# Substitutions in a nanobody directed at cysteine dioxygenase type I

An arginine projecting from a strand marks the binding site on the target, cysteine dioxygenase type I from Actinomycetes. It offers both a positive charge and a long side chain to pack against. All structures and outcomes described here come from computation, and none rests on a binding measurement.

Target sequence: MLTRFSALGELANEINTANFPLNDHWSTVGEWFQDWCSQPGLRADLKTHLRTLPTQRKDEIISRSRETTTHFAWCLRDEQSEPFSFWVHEYKPQREWLRGYADSVHNHRYHFCTTILCGSYLHERFAAELDDERGTITSTSLLQRTTYRTGTSAWLLSHEFHRIPQAEDGTMTFLVKSRPLTRYSLSYDPETRSSRRHVPVEGRLSELTNGL

Starting nanobody sequence: EVQLVESGGGLVQPGGSLRLSCAASGRRFNFNLMAWYRQAPGKGRELVAGITLGGSTNYADSVKGRFTISRDNAKNTLYLQMNSLRPEDTAVYYCAASLFEYEDGLSDNEDDYHYWGQGTLVTVSS

The two are predicted to dock like this:
């Protein structure tokens, strides 16, 4: 049974009833998401929702969730028939961060919207120079550095580059992600001047079989 | 605290087989990337094989067809089946794991791996 009476169920219903291809209109979703995030009591409703989940639902979330170098990514909703998924990022204490995500300027294979549920983080946006033939980043330059605080909402298109080099201990964010739009994403470490291309496992298998 | 512990090394004759195991502890989610590296005396550390959470694998050219990497996600354990061993395979073998948040399939850059075991010695000699 879907939780149609929760804040998450309401958000999913509004996105599902939209009358246009969401991936082509993600900036419109971002504006709508910002409006939704303005609801009084949203953070309390999300906390109550998570606290009261049945054990089976909690186990499902754990099985679909990821640990990264800076945060846990909890998958709250990911129905393959829907053009979106819902996530919570729970940031680890910064002293526990490992080398990786905080050091690299990167983009994603998807668009996303996000809001700060509690805490704050430092957000840096970058322009990136690309080598289209190699599919790599050759250099980056900082465009904006802003502290996002509780209640801040924003979105990032899949081709835009950013990083989060600092977060207040215990920061939590809520995200709506689009379906993947591209086969890979890129990262760049400004200290080593090295670029990486990130390809999901399924995409690499297709490339291998195409070469047979 | 996360720890990786290798076992299964030892002395074996050329043409023989060994199976290495790496048990992960510390009550974490399954790692997206796990790998075996090896270091022969006087040499740099090199990738032997890698495996993703979804089961996709890669192998160094020197071991392809002879070595098989696998993992048991329920036990949080990584394996390396080594067949047709050669003297050139003599090395300390290391288990490595990564917390990269990208769905990167495989990596041969040691700096991408956040956790390392202490190593297990494999000696291939008559």
């Amino acid at each position: 049974m879907l939780t149609r009476f929760s804040a998450l169920g309401e958000l999913a219903n509004e996105i599902n009833t939209a009358n246009f291809p969401l991936n082509d209109h993600w900036s419109t979703v971002g504006e709508w998401f910002q409006d939704w995030c303005s609801q009084p009591g949203l953070r309390a409703d999300l906390k109550t929702h998570l606290r009261t989940l049945p054990t089976q639902r909690k186990d499902e979330i754990i099985s679909r969730s990821r640990e990264t170098t800076t945060h846990f990514a909890w998958c709250l909703r990911d129905e393959q028939s829907e053009p979106f998924s819902f996530w919570v990022h729970e940031y680890k204490p910064q002293r526990e961060w490992l080398r990786g995500y905080a050091d690299s300027v990167h983009n994603h294979r998807y668009h996303f919207c996000t809001t700060i549920l509690c805490g704050s983080y430092l957000h840096e946006r970058f322009a990136a120079e690309l080598d289209d033939e190699r599919g790599t980043i050759t250099s980056t330059s900082l465009l904006q550095r802003t502290t996002y605080r509780t209640g801040t909402s924003a979105w990032l298109l899949s081709h835009e580059f950013h990083r989060i080099p600092q977060a207040e201990d215990g920061t939590m964010t809520f995200l709506v992600k689009s379906r993947p739009l591209t086969r890979y994403s890129l990262s760049y470490d400004p200290e080593t001047r090295s670029s990486r291309r990130h390809v999901p496992v399924e995409g690499r298998l297709s490339e291998l079989t195409n070469g047979l | 605290e996360v720890q990786l512990v290798e076992s299964g090394g030892g002395l074996v004759q050329p043409g023989g087989s060994l199976r290495l195991s790496c048990a992960a502890s510390g009550r974490r989610f399954n790692f997206n990337l796990m790998a075996w590296y090896r270091q022969a005396p006087g040499k740099g550390r090199e990738l032997v094989a890698g495996i993703t959470l979804g089961g996709s694998t890669n192998y160094a050219d020197s071991v392809k067809g002879r070595f098989t990497i696998s993992r048991d996600n329920a036990k949080n354990t990584l394996y390396l089946q080594m067949n047709s061993l050669r003297p050139e395979d003599t090395a300390v073998y290391y288990c490595a794991a990564s917390l990269f948040e990208y769905e990167d399939g495989l990596s041969d850059n040691e700096d991408d791996y956040h956790y390392w075991g202490q190593g297990t010695l494999v000696t291939v000699s008559s």

Residues are numbered sequentially along each chain, without an antibody numbering scheme. In the starting design, that arginine, target R196, forms a salt bridge with binder D112 in CDR3. Binder L99, H114 and Y115, also in CDR3, lie against the target loops E67–T69 and L98–G100, while F29 in CDR1 reaches target F72 and W74. Each trial is compared with the current lead, which is initially this design.

Trial 1. N109D with D111E scores level with the current lead and is not retained. Binder position 109 has no steady target contact in either form. D111 hydrogen-bonds through its backbone to target R99, whereas E111 makes no lasting contact, which suggests that this bond contributes little.

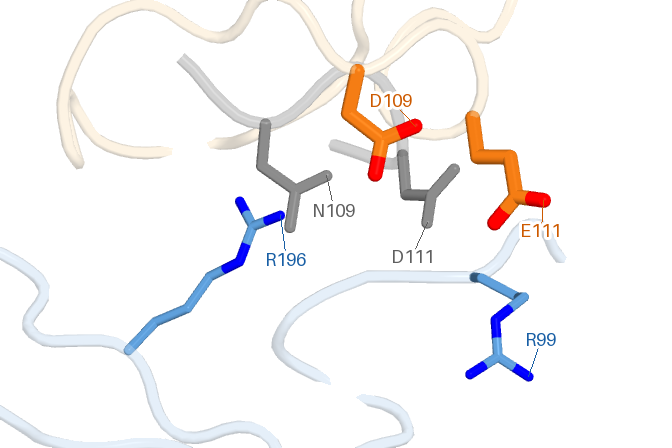
Binder D111E and N109D are shown with target R99 and R196, with old side chains in gray, new ones in orange and target residues in blue. Dashes in these pictures mark polar contacts in a single prediction; the description keeps to bonds found in a majority of the models.

Trial 2. L99H with G105L underperforms in silico. Binder L99 rests against target E67, T68 and T69, while G105 has no steady partner. The variant cannot be placed reliably on the target. A polar ring may fit this loop less well than leucine, although an effect of G105L cannot be excluded.

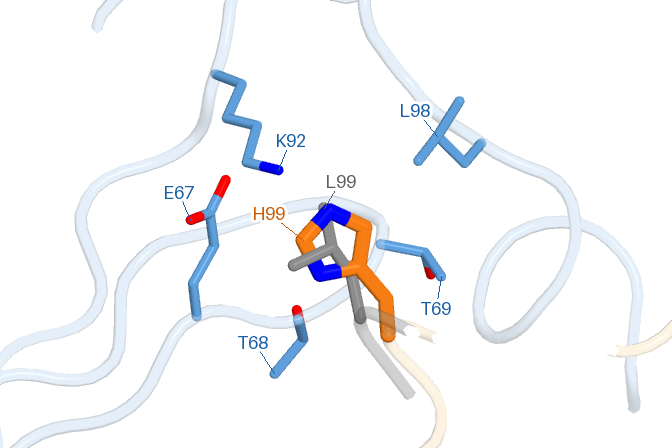
Binder L99H is shown beside target E67, T68, T69, K92 and L98.

Trial 3. With E101P and D112R, predicted binding is weaker. Binder E101 has no steady contact to lose, but D112R replaces the acidic partner of target R196 with another positive charge. Repulsion is a plausible cause, as is a proline constraint on CDR3, but the modelled pose is too uncertain to distinguish them.

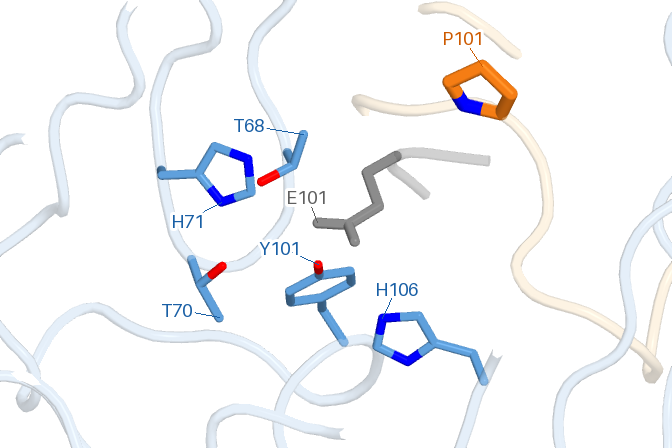
Binder E101P is overlaid on the earlier pose, near target T68, T70, H71 and Y101.

Trial 4. The calculation disfavors L53Q with D112H. Binder L53, in CDR2, only grazes target R66. Histidine is mostly uncharged at neutral pH and would be a poor replacement for D112 in the salt bridge to target R196. This remains an inference, since the variant has no dependable pose.

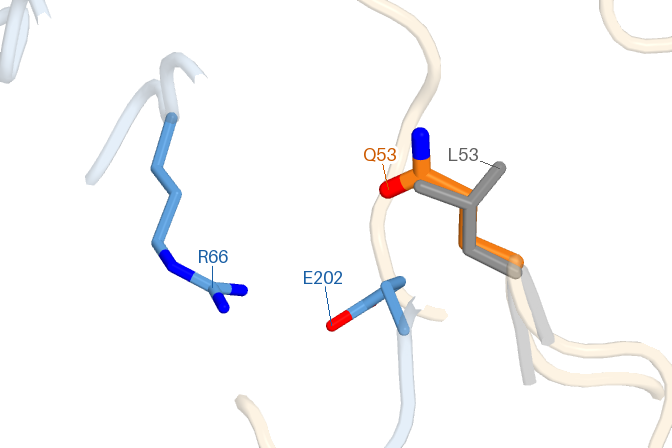
Binder L53Q is shown with target R66 and E202.

Trial 5. E103Q, N109W and H114W together score below the current lead. Binder E103 merely brushes target V199, and N109 has no steady contact. H114, however, lies against target T69 and L98 and hydrogen-bonds to the backbone of target R99. Tryptophan may be too large to keep that arrangement, though the new contacts are unresolved.

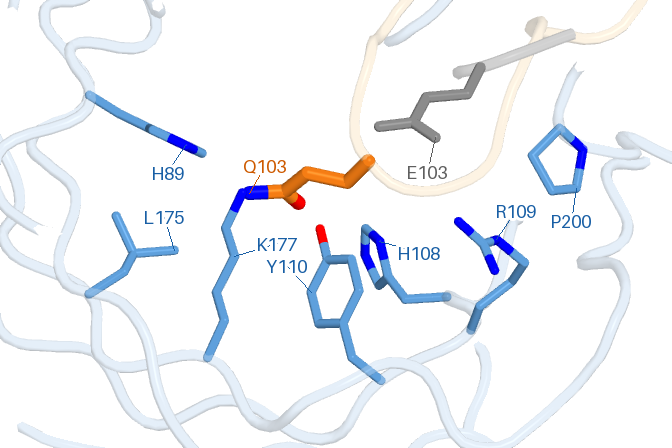
Binder E103Q is overlaid on the earlier pose, among target residues including H108, R109, Y110 and P200.

Trial 6. Combining F29E, H114D and Y115M weakens predicted binding. Binder F29 lies against target R66, E67, F72 and W74, so glutamate would bring a negative charge to aromatic rings and another acid. Binder H114 and Y115, both neighbours of target L98, lose their rings as well. No reliable pose emerges, and the effects cannot be separated.

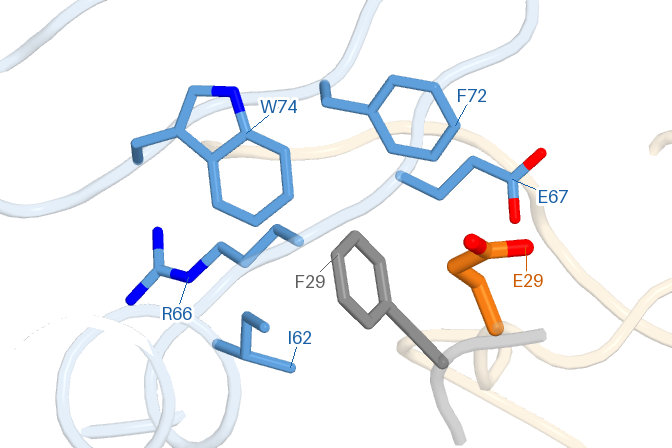
Binder F29E is shown with target I62, R66, E67, F72 and W74.

Trial 7. E101V with H114E is disfavored by the calculation. Of the original binder residues, only H114 engages the target steadily. A flexible, charged glutamate may not reproduce the fit of its ring against target T69 and L98, but the variant's placement is too doubtful to show this.

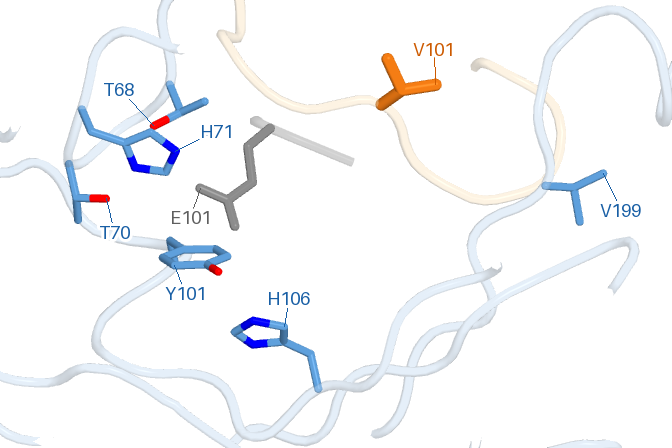
Binder E101V is overlaid on the earlier pose, near target T68, H71, Y101 and V199.

Trial 8. H114G and Y115N jointly underperform the current lead in silico. Glycine removes the side chain that meets target T69 and L98, and asparagine replaces the aromatic ring on target L98 with a small amide. Lost packing around that leucine is a reasonable explanation, although no trustworthy pose is available.

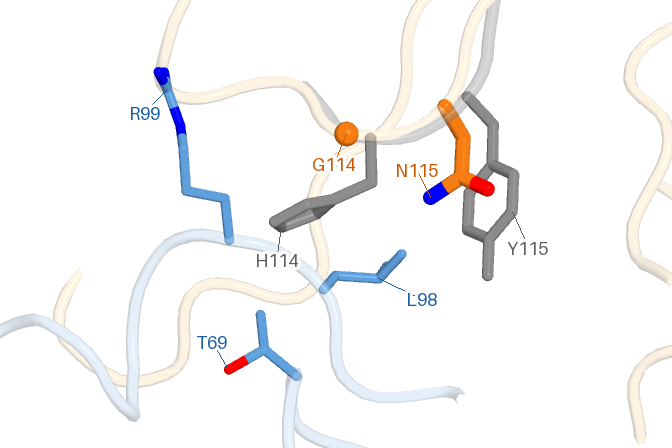
Binder H114G and Y115N are shown beside target T69, L98 and R99.

Trial 9. For L99G with E103D, predicted binding is weaker. E103D shortens an acid that has only marginal contact with target V199, whereas L99G deletes the side chain covering target E67–T69. The latter seems the greater disturbance and may also loosen CDR3, but the variant's contacts cannot be assigned.

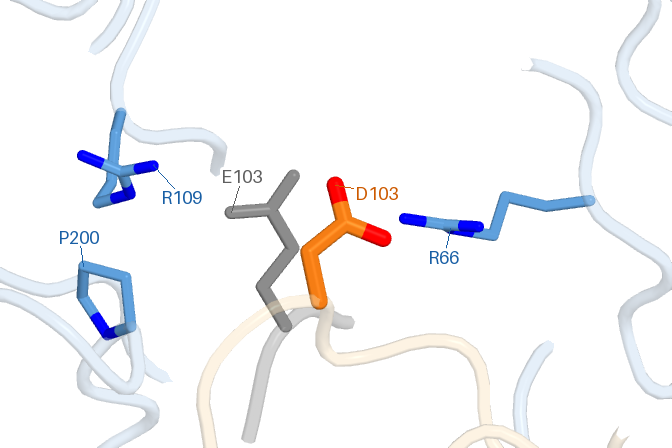
Binder E103D is overlaid on the earlier pose, with target R66, R109 and P200.

Trial 10. L99T with D111T scores below the current lead. The pose is again uncertain. Losing the bond from binder D111 to target R99 has no evident cost in trial 1, so suspicion falls on T99, which is shorter and more polar than leucine and may cover target E67–T69 less fully.

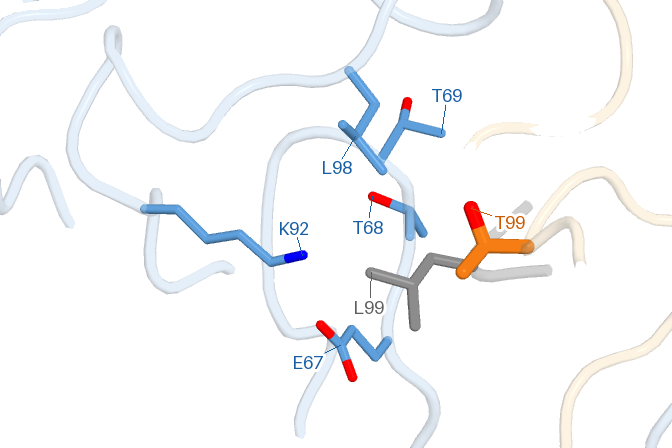
Binder L99T is shown beside target E67, T68, T69, K92 and L98.

Trial 11. With F100D and E101G, predicted binding is far stronger, and the variant becomes the current lead. Binder F100 rests on target G100; D100 keeps that contact, reaches target Y101 and hydrogen-bonds to its backbone. Where binder E101 has no steady partner, the G101 backbone hydrogen-bonds to target H198 and to the backbone of target V199. The pose shifts, and binder N32 in CDR1 meets target V201. Smaller residues plausibly let CDR3 approach closely enough for these bonds, but neither substitution can be credited alone.

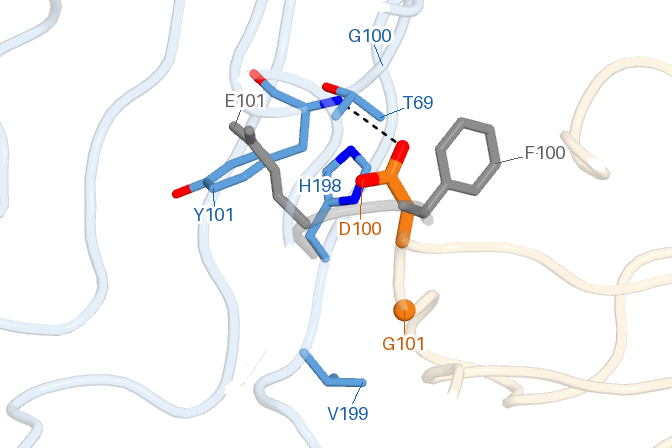
Binder E101G and F100D are shown with target T69, G100, Y101, H198 and V199, with the earlier binder overlaid on the variant's pose.

Trial 12. D100L with Y115W is disfavored by the calculation. The leucine side chain cannot hydrogen-bond to the backbone of target Y101 and only skims target T69, R99 and G100. Binder W115 stays on target L98, which binder L99 now also touches, while binder H114 loses target T69. Binder R27 reaches target E67 but comes near the like charge of target K92. The lost aspartate bond is a likely contributor.

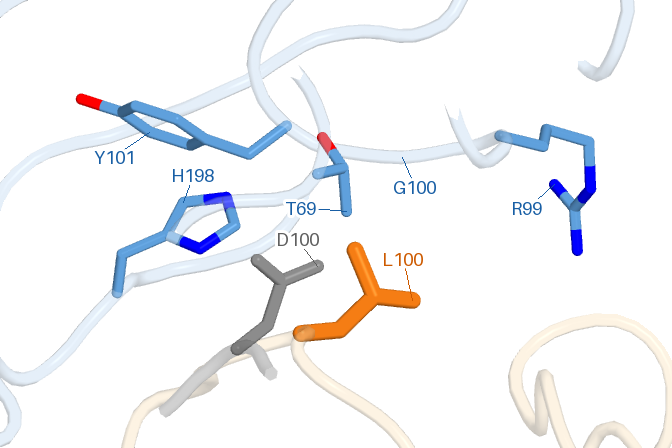
Binder D100L is shown with target T69, R99, G100, Y101 and H198.

Trial 13. N30Q with D112W underperforms in silico. Binder position 30, in CDR1, has no steady contact before or after. W112 lies against target R196 but cannot form the salt bridge that D112 makes. Together with trials 3 and 4, this suggests that the negative charge at position 112 matters more than contact alone.

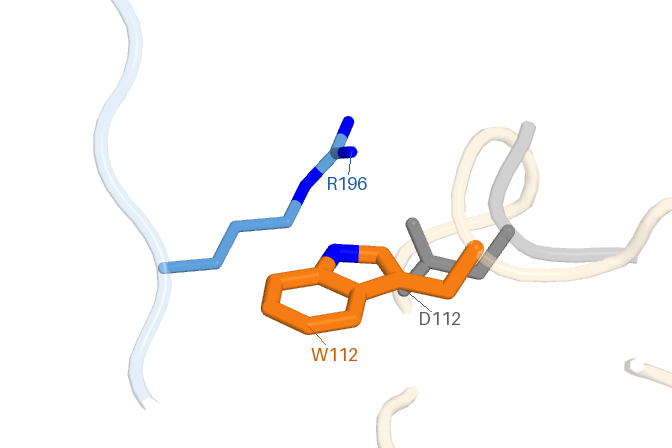
Binder D112W is shown beside target R196.

Trial 14. S56K with Y102K scores far below the current lead. Binder position 56, in CDR2, has no steady contact in either form. Binder Y102 lies across target R196 and H198, whereas K102 gives up that packing and sets a positive charge near R196, and the pose shifts. Repulsion and the missing ring probably both contribute.

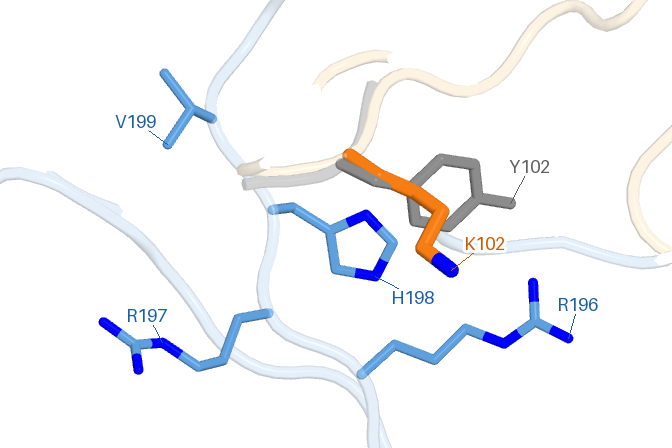
Binder Y102K is shown with target R196, R197, H198 and V199.

Trial 15. N32P, G101Y and Y102W together outperform the current lead in silico, and all are carried forward. Binder P32 keeps the contact with target V201. Binder Y101 exchanges the glycine's backbone hydrogen bonds for packing against target V199 and V201. W102 retains target R196 and H198 and extends to target G100, Y101 and S187, while binder D104 gains a salt bridge to R196. Broader aromatic coverage may explain the gain, though no substitution is isolated.

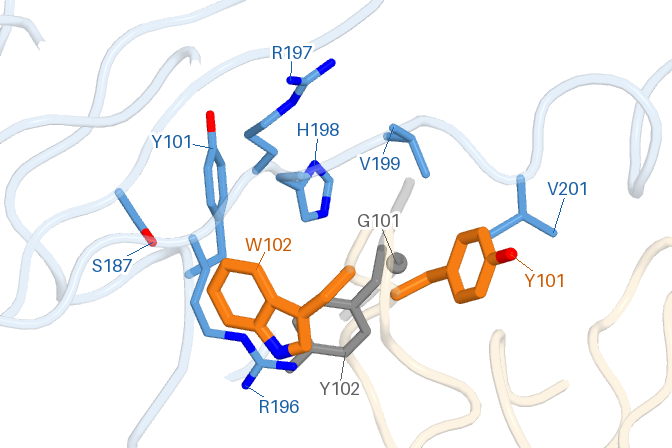
Binder Y102W and G101Y are shown with target Y101, S187, R196, H198, V199 and V201.

Trial 16. The calculation strongly disfavors the combination of F29V, L99R and W102Q. In the current lead, binder F29 contacts target I62, S65, R66, E67, F72 and W74, L99 covers target E67–T69, and W102 spans the surface around target R196 and H198. Smaller or more polar replacements probably disrupt these patches together, and no reliable pose is found.

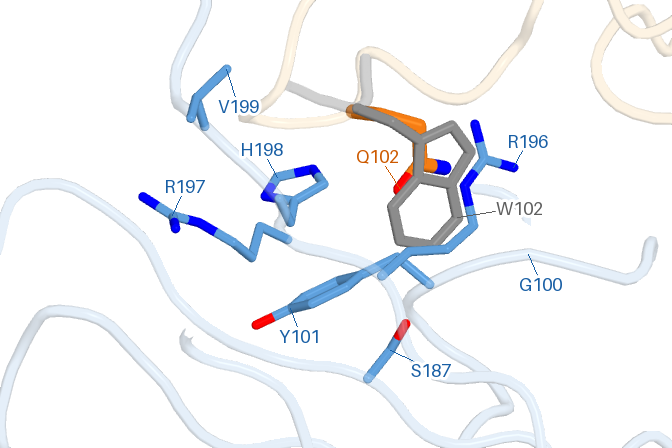
Binder W102Q is overlaid on the earlier pose, with target G100, Y101, S187, R196 and H198.

Trial 17. With F29R and Y101A, predicted binding is far weaker. Binder R29 forms a salt bridge with target E67 and touches target F72 and S206, but loses target I62, S65, R66 and W74. Binder A101 makes a backbone hydrogen bond with target V199 in place of the tyrosine's packing. Binder L99 also loses target T68, and W102 loses target G100 and S187. The new polar bonds apparently do not compensate for the lost packing.

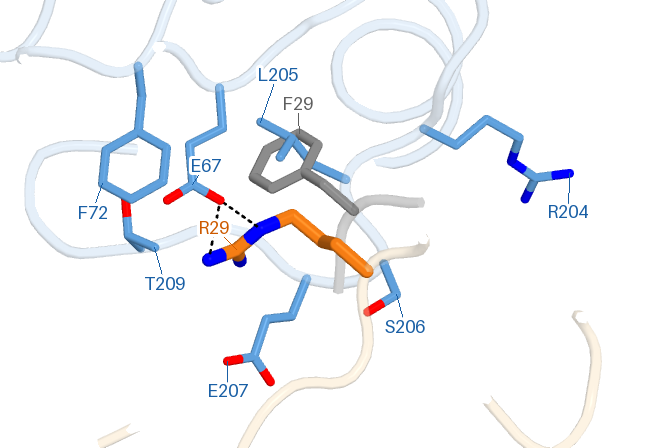
Binder F29R is shown with target E67, F72, R204, L205 and S206.

The best design overall is that of trial 15, which differs from the start by N32P, F100D, E101Y and Y102W. It scores far above the starting design, and its interface is predicted with moderate confidence.

Final nanobody sequence: EVQLVESGGGLVQPGGSLRLSCAASGRRFNFPLMAWYRQAPGKGRELVAGITLGGSTNYADSVKGRFTISRDNAKNTLYLQMNSLRPEDTAVYYCAASLDYWEDGLSDNEDDYHYWGQGTLVTVSS

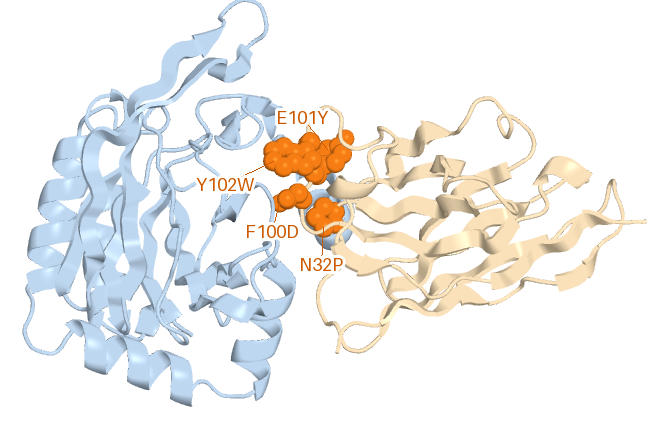
The final complex is shown with the target in pale blue, the binder in pale orange and the side chains that differ from the start as orange spheres.

Against this target, the predictions favor aromatic and nonpolar packing supported by well-placed acids. Binder position 29 suits a phenylalanine against target F72 and W74, and position 99 a leucine against target E67–T69. Position 102 suits a large aromatic residue over target R196 and H198. Position 101 can use either glycine, for backbone hydrogen bonds, or tyrosine, to cover target V199 and V201; binder P32 and L53 also meet V201. Binder H114 and Y115 supply rings around target L98.

Among the polar contacts, the calculation favors aspartate at binder position 100, bonded to the backbone of target Y101, and at position 112, paired with target R196. In the final model, binder D104 shares that arginine, binder E103 pairs with target R197, and binder R27 with target E67. The predictions argue against positive charge near target R196, charged or small residues at binder position 29, and polar or very small residues at position 99. Because every trial combines substitutions, each of these preferences is an inference from the series as a whole.